Our target was a 3'-5' exonuclease domain-containing protein from Lolium: MVNLARTLDFPRSEVYYDVMEKMNFKVVGLDCEFSDPRKGNQRAAVLQLSVAQHTLVFHIVHVDEVPQLLIDFLADKNIRFYDTAIHNDVNMLHTYGIIIPSAINLQQILQNPIPNKQTPSLYDLVNHYIGTSLEKKKMFSYKKNKPPKTVNELEEEALIFGWGDFPLSHKQLQYAALDARLGFELGRRHF

Our starting design was a minibinder of 87 residues: MEFEVERLPDGELILRAAPYTLRSPEATVFIRPSVWVSDEGYNFINRKPGRDRDGRVYLVALVRYLGPADLSLSDEEIVARAQELLR

Predicted structure:
């Protein structure tokens, strides 16, 4: 099997630092997808890191070891990492030797815009704080109600349970990248 | 960048650029760039080392969101827009 440390061109951390310098803030959108909980102990299966339009999607469950450059990037106390429910992501990543000292929960720092809902979703926050663009409405339709399986049920099932399966589909990649990018967009507005 | 175009049954387009290989003493890395065009917009996807069920190598991907898409455009117009967004 290909050694991830040699094949993962993580000079991408250097690209992220360059982009963050141009933006005058060190904010990263972070997200995880998890393995199928019905198949044993659930793990973080995918780790996504987003700055501006760029998202790294790392299939962490399939690597022999996490690259040290990635561990160092995540441990940088000067970088704020934003997500909803981020404590769960951080806890699940801990088994990979990953520590994220500056992980910030968007649900704790942003006022809940939804009356009668205890905890707003990522999309609730995006809709309120970023706006009601056509992109946001499409995202809510896509996510909103995946009723009992339809014509594309294999792809839909993979968006729920297939994150531990190799390889990731184009739809999984787009889905994973979007959530991390939305975390970035909300986080940079808090900055 | 030149693309081979594939229109999917659900109306999405896949714009596949020529794959290429990077060789070093330590590894051979297969690069398979594409632009996926859907109601989620233009997304440039660059897959790097790993393996799929057909033996293709994917382990990490870089996804670059390029902007919203208009799927009513012709295939040629969509390709031209993708090329513009990638410069």
């Amino acid at each position: 099997m290909v050694n991830l440390a040699r094949t993962l061109d993580f000079p991408r951390s250097e690209v992220y630092y360059d982009v963050m310098e141009k933006m005058n803030f060190k904010v990263v959108g972070l997200d995880c997808e998890f393995s199928d909980p019905r198949k044993g102990n659930q793990r973080a299966a995918v780790l996504q890191l987003s700055v501006a339009q760029h998202t790294l999607v790392f299939h962490i469950v399939h690597v022999d070891e996490v690259p040290q450059l990635l561990i160092d990037f995540l441990a940088d106390k000067n970088i704020r990492f934003y997500d909803t429910a981020i404590h769960n992501d951080v806890n699940m990543l801990h088994t990979y030797g990953i520590i994220i000292p500056s992980a910030i929960n968007l649900q704790q720092i942003l006022q809940n815009p939804i009356p009668n809902k205890q905890t707003p979703s990522l999309y609730d926050l995006v809709n309120h704080y970023i706006g009601t663009s056509l992109e946001k409405k499409k995202m809510f339709s896509y996510k909103k109600n995946k009723p009992p399986k339809t014509v594309n049920e294999l792809e839909e099932e993979a968006l729920i349970f297939g994150w531990g399966d190799f390889p990731l589909s184009h739809k999984q990649l787009q889905y994973a990248a979007l959530d991390a990018r939305l975390g970035f967009e909300l986080g940079r507005r808090h900055f | 960048m030149e693309f081979e175009v594939e229109r999917l049954p659900d109306g999405e387009l896949i714009l596949r650029a020529a794959p290429y290989t990077l060789r070093s003493p330590e590894a051979t890395v297969f690069i398979r760039p594409s632009v996926w065009v859907s109601d989620e917009g233009y997304n440039f996807i660059n897959r790097k080392p790993g393996r799929d069920r057909d033996g293709r190598v994917y382990l990490v991907a870089l996804v670059r969101y390029l902007g919203p898409a208009d799927l009513s455009l012709s295939d040629e117009e969509i390709v031209a827009r993708a090329q513009e967004l990638l410069r």

Every structure and outcome here was predicted by computation, and none came from an assay.

The site had two parts. One was a target strand, along which the binder's sixth strand paired: binder Leu59, Ala61, Val63 and Tyr65 made backbone hydrogen bonds with target His59, Val57, Thr55 and Gln53, respectively. The other was a neighbouring target helix, spanning His170 to Arg181, which met side chains from several binder strands. Each candidate was built from the best design so far, which I'll call the reference, and compared with it.

For Tyr65→Glu, in the binder's sixth strand, the model expected binding to fall sharply. Besides its backbone bond to target Gln53, the tyrosine had rested against target Arg181. Glutamate might seem a natural partner for arginine, but this candidate could not be placed on the target with confidence, which suggested that opposite charge was no substitute for a broad ring.

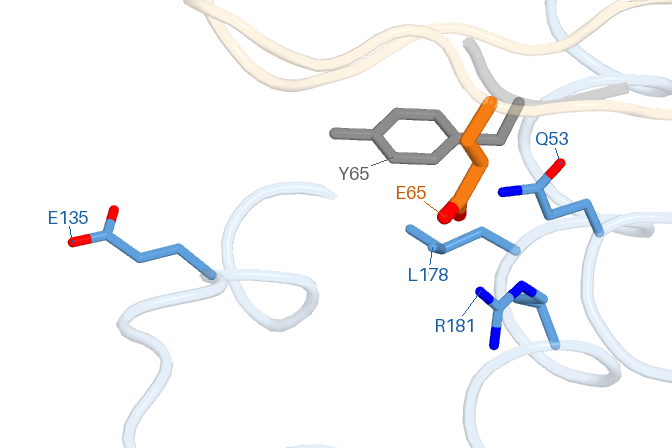
Binder Tyr65→Glu with target Gln53, Glu135, Leu178 and Arg181, showing the old side chain in gray, the new one in orange and target residues in blue. Dashes in these pictures mark polar contacts in a single prediction; the text counts only contacts that most of the models share.

Given Leu8→Ala, Asp39→Ser and Asp52→Glu together, the next candidate was expected to fall far short of the reference. Binder Leu8, in the first strand, had only grazed target His170, while Asp39 in a loop and Asp52 in the fifth strand had no lasting partners. Those sparse contacts did not explain why the model lost confidence in the complex, and no single swap could be blamed.

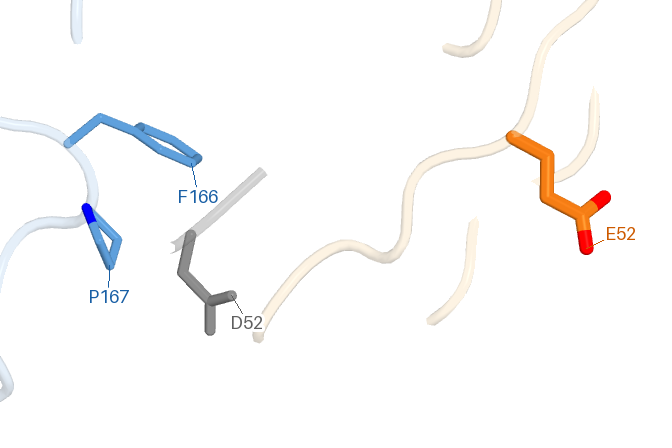
Binder Asp52→Glu with target Phe166 and Pro167, the variant overlaid on the earlier design's pose.

With Tyr65→Asn, predicted binding suffered badly, and no dependable arrangement of the two proteins emerged. Asparagine has the same backbone atoms to offer target Gln53, so the likelier problem was its short, polar side chain, which could not cover target Arg181 as the ring had.

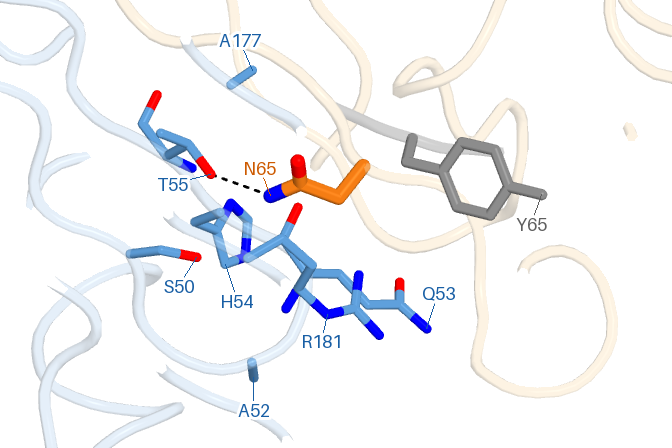
Binder Tyr65→Asn with target Ser50, Ala52, Gln53, His54, Thr55, Ala177 and Arg181.

Then came Tyr65→Asp, and the computed verdict was a large loss. Again the binder had no reliable placement. Glutamate, asparagine and aspartate had now fared alike, charged or not, so I would infer that the aromatic surface against target Arg181 mattered. The tyrosine stayed.

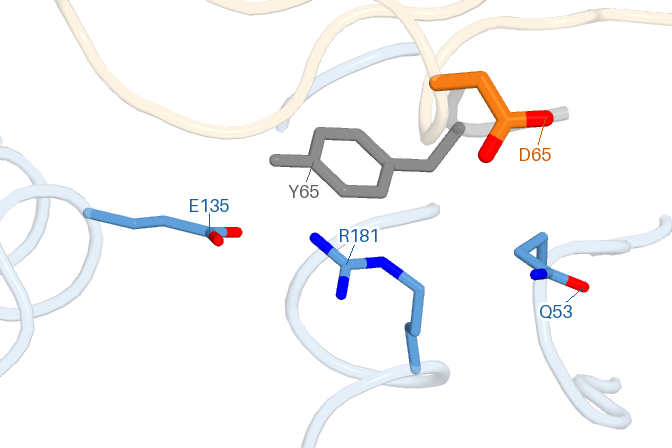
Binder Tyr65→Asp with target Gln53, Glu135 and Arg181, the variant overlaid on the earlier design's pose.

The Asp39→Glu candidate was predicted to bind about as well as the reference. The binder shifted on the target, but neither acid at this loop position found a consistent partner. An extra methylene apparently brought nothing useful within reach, and the swap was not kept.

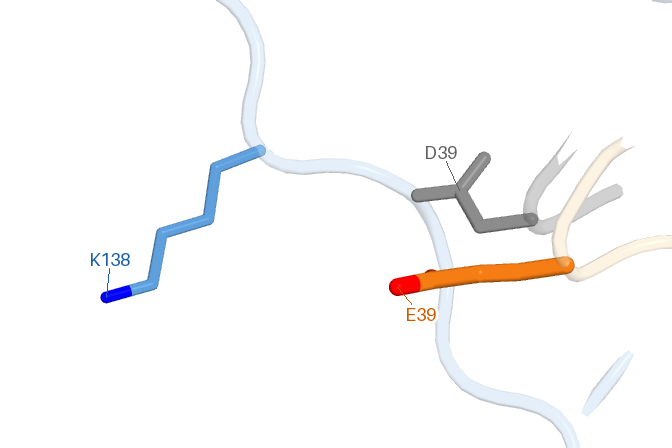
Binder Asp39→Glu with target Lys138.

Incorporating Glu26→Gln left modelled affinity about where it was. This binder loop residue had brushed target Arg6, and the neutral amide gave up even that. The pose moved, and binder Arg56 picked up a salt bridge with target Glu65, but with no net benefit the reference stood.

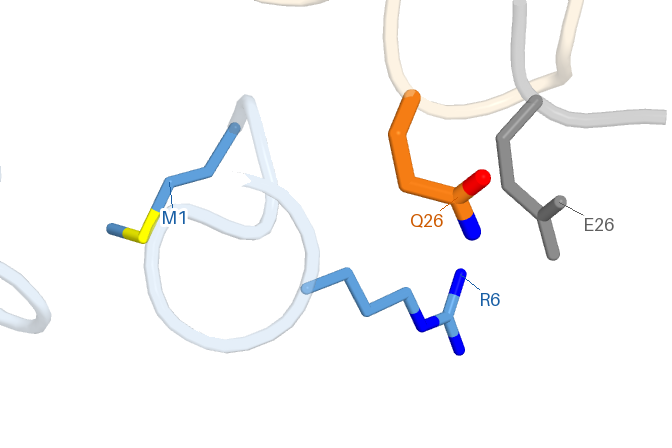
Binder Glu26→Gln with target Met1 and Arg6.

For Arg64→Leu, back in the sixth strand, the model expected a steep drop in binding. Arginine had lain against target His54, whereas the leucine candidate had no trustworthy fit. Perhaps a long, flexible side chain with a flat, polar tip suited that histidine better than a short, branched hydrocarbon.

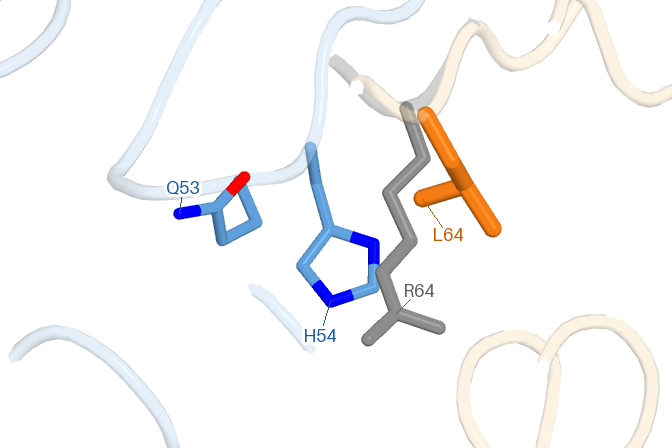
Binder Arg64→Leu with target Gln53 and His54.

Given Val63→Gly, one position earlier, the candidate was expected to trail the reference by a wide margin. This valine had served both parts of the site, bonding to the backbone of target Thr55 and nestling against target Ala177. With glycine, the complex became uncertain. Glycine has no side chain and tends to loosen strands, so both roles may have suffered.

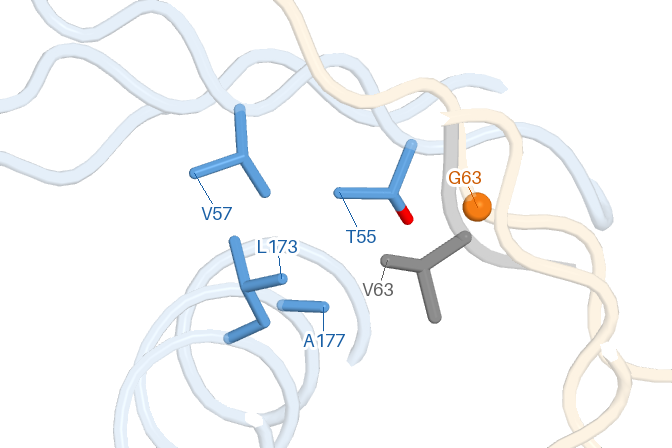
Binder Val63→Gly with target Thr55, Val57, Leu173 and Ala177.

As for Asn43→Ser, in the fifth strand, predicted binding was essentially unaffected. Asparagine had leaned on target Gln174, and serine hydrogen-bonded to it instead, while a shift in pose brought binder Ile14 against target His170. It looked like an even trade, and the reference kept its asparagine.

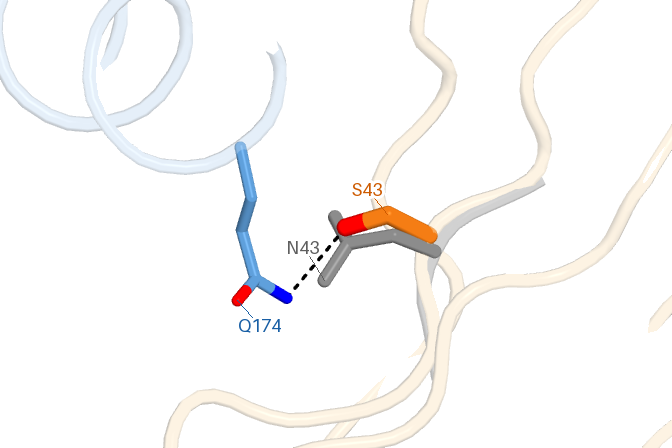
Binder Asn43→Ser with target Gln174.

Next was Asn43→Ala, and the model's verdict was a heavy loss. Alanine kept no steady hold on the target, and a new contact between binder Trp36 and target Lys171 in the shifted pose did not compensate. Since alanine is serine without the hydroxyl, the comparison pointed to a need for a polar group facing target Gln174.

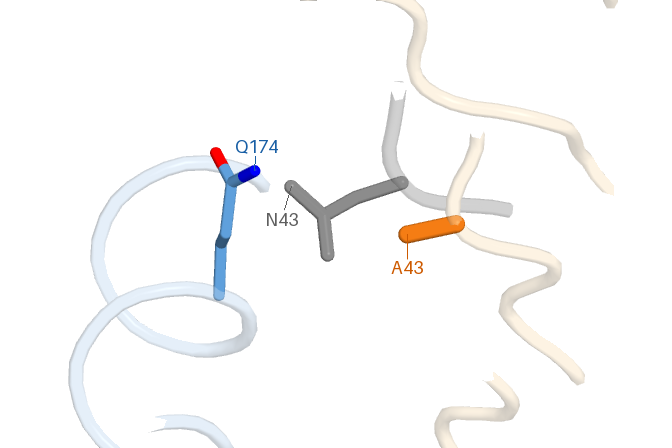
Binder Asn43→Ala with target Gln174.

The Gly50→Ile candidate was predicted to bind more tightly than the reference. Glycine, in the fifth strand, had made no regular contact, but isoleucine reached Asn3 and Thr7 near the target's amino terminus. The pose shifted and binder Leu59 lost its backbone bond to target His59, so the newly covered surface presumably outweighed that cost. This candidate became the reference.

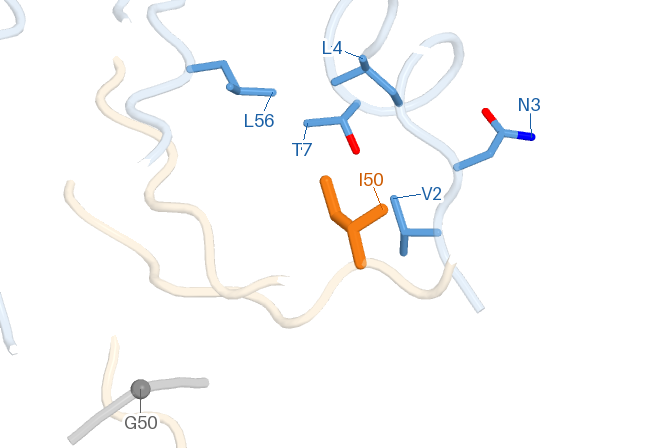
Binder Gly50→Ile with target Val2, Asn3, Leu4, Thr7 and Leu56, the old binder overlaid on the new pose.

Incorporating Lys48→Leu, Pro49→Glu and Arg56→Tyr together raised predicted affinity. In the fifth strand, Leu48 found a hydrophobic partner in target Leu8 where lysine had none, while position 49 stayed out of steady contact. In the sixth, Tyr56 lay against target Asp64, replacing the salt bridge that arginine had made there.

As the pose adjusted, binder Ile14, Trp36 and Glu40 gained contacts with target His170, Lys171 and Gln174, respectively. This comparison alone could not apportion the credit, and all three swaps were carried forward.

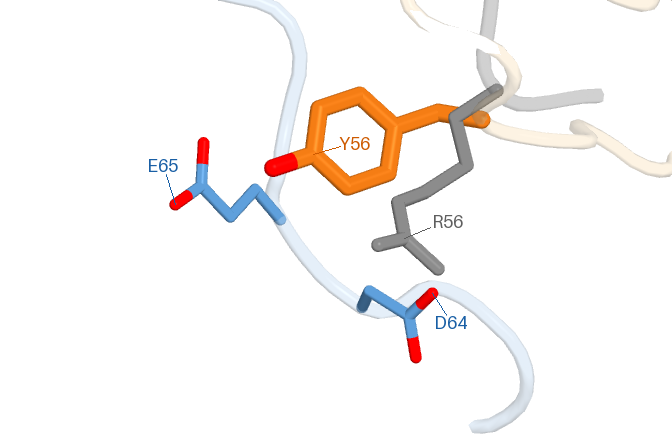
Binder Arg56→Tyr with target Asp64 and Glu65.

For Tyr56→Arg, the model expected binding to rise. Where tyrosine had touched target Asp64, the restored arginine lay along target Glu65 and formed a salt bridge with it, so a positive charge seemed to suit this acidic loop. This became the reference. It also placed the previous gain with binder Leu48, Glu49 or both, since the tyrosine had proved unnecessary.

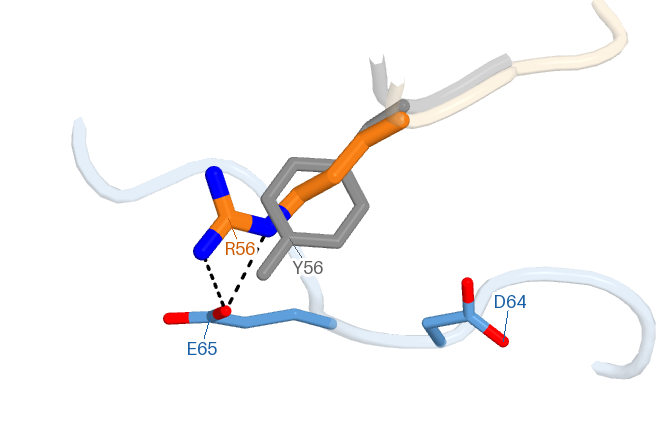
Binder Tyr56→Arg with target Asp64 and Glu65.

Given Asp39→Phe, the candidate was expected to roughly equal the reference in binding. By now this loop aspartate had acquired a salt bridge with target Lys137, which phenylalanine gave up without finding another partner. The bridge was apparently worth little, as is common for charge pairs exposed to water. The aspartate was retained.

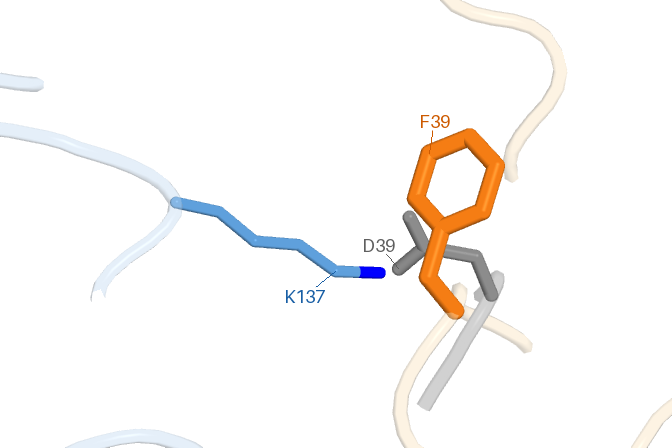
Binder Asp39→Phe with target Lys137.

With Ile45→Pro, Leu59→Phe and Ala61→Ile combined, computed binding suffered severely, and the model could not settle on a convincing complex. Binder Ile45, in the fifth strand, had sat against target His170 and Leu173. Binder Leu59, its backbone bond to target His59 restored, had touched target His62 and Phe166, and binder Ala61 had paired with target Val57 while fitting against Leu173.

Proline disrupts strands, and the two larger side chains may have crowded a close fit. Any of the three could have been responsible.

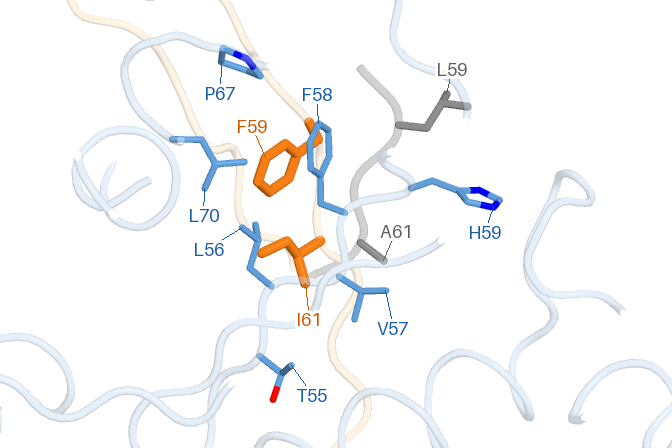
Binder Leu59→Phe and Ala61→Ile with target Thr55 through His59, Pro67 and Leu70, the variant overlaid on the earlier design's pose.

Then came Leu62→Gly, with a predicted verdict of much weaker binding. This sixth-strand leucine had formed a hydrophobic cluster with target Leu8 and Leu56. With glycine, the binder adopted a different pose, in which that position only skimmed target Thr55. Lost packing and a floppier strand were both plausible causes.

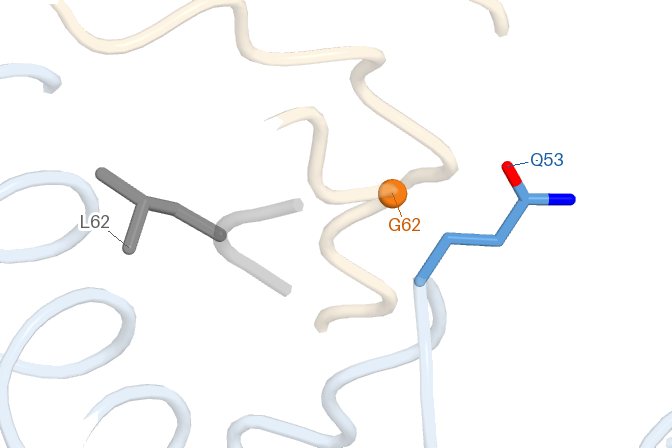
Binder Leu62→Gly with target Gln53, the old binder overlaid on the new pose.

The Glu12→Arg candidate was predicted to bind more strongly than the reference. In the starting design, this second-strand glutamate had engaged target His170 and Lys171, but in the current reference it had no stable partner. Arginine formed a salt bridge with target Glu155, probably helped by its length as well as its charge.

Elsewhere, binder Arg47 lost a hydrogen bond to target His170 and gained contact with target Leu173, while binder Tyr58 let go of target Val63. The swap was kept.

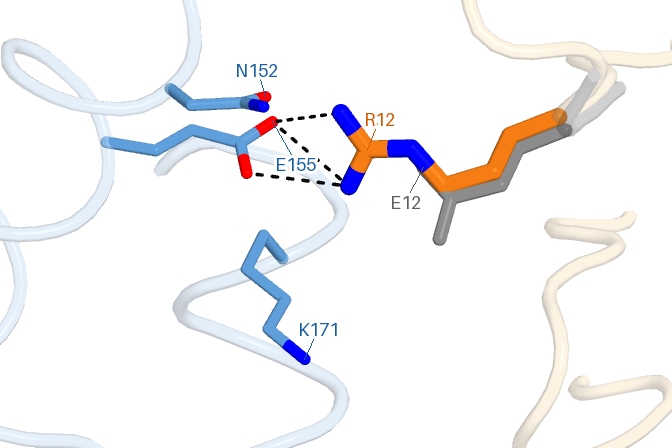
Binder Glu12→Arg with target Asn152, Glu155 and Lys171.

That candidate was the best of the series: MEFEVERLPDGRLILRAAPYTLRSPEATVFIRPSVWVSDEGYNFINRLEIRDRDGRVYLVALVRYLGPADLSLSDEEIVARAQELLR

It differed from the start by Glu12→Arg, Lys48→Leu, Pro49→Glu and Gly50→Ile. Its predicted binding was far better than the starting design's, and its interface was modelled with confidence.

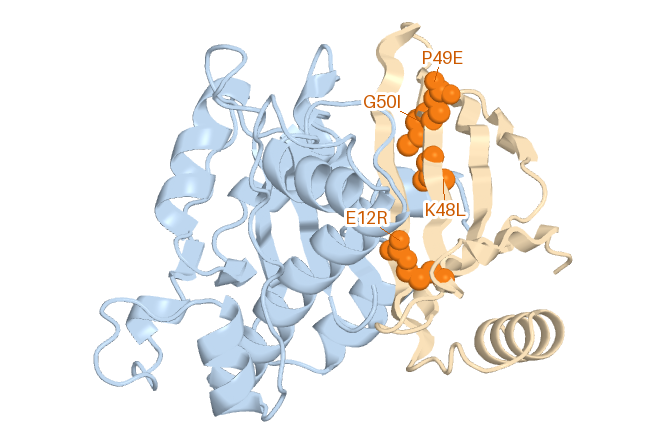
The whole final complex, with the target in pale blue, the binder in pale orange and the side chains that differ from the start as orange spheres.

So what did this target want from a binder? Above all, the predictions favored an intact sixth strand, paired to the target's backbone through binder positions 59, 61, 63 and 65. Along it, they favored hydrophobic Leu62 and Val63 against target Leu56 and Ala177, a long arginine at 64 against target His54, and a tyrosine ring at 65 against target Arg181. On the target helix, binder Ile14, Trp36 and Ile45 covered His170, and a small polar residue at binder position 43 was preferred beside target Gln174, at least in the starting design.

Around that core, the predictions favored hydrophobic bulk toward the target's amino terminus, at binder position 50 and possibly 48, although Leu48 was never separated from Glu49 and neither position's contact was among the steady ones in the final model. They also favored arginines at binder positions 12 and 56, facing target Glu155 and Glu65. Not every salt bridge mattered, since binder position 39 lost one at no clear cost.

The things to avoid, by these predictions, were glycine in the pairing strand, acids or a small amide at binder position 65, leucine at 64 and alanine at 43. Proline at 45 with extra bulk at 59 and 61 was disfavored too, though only as a combination.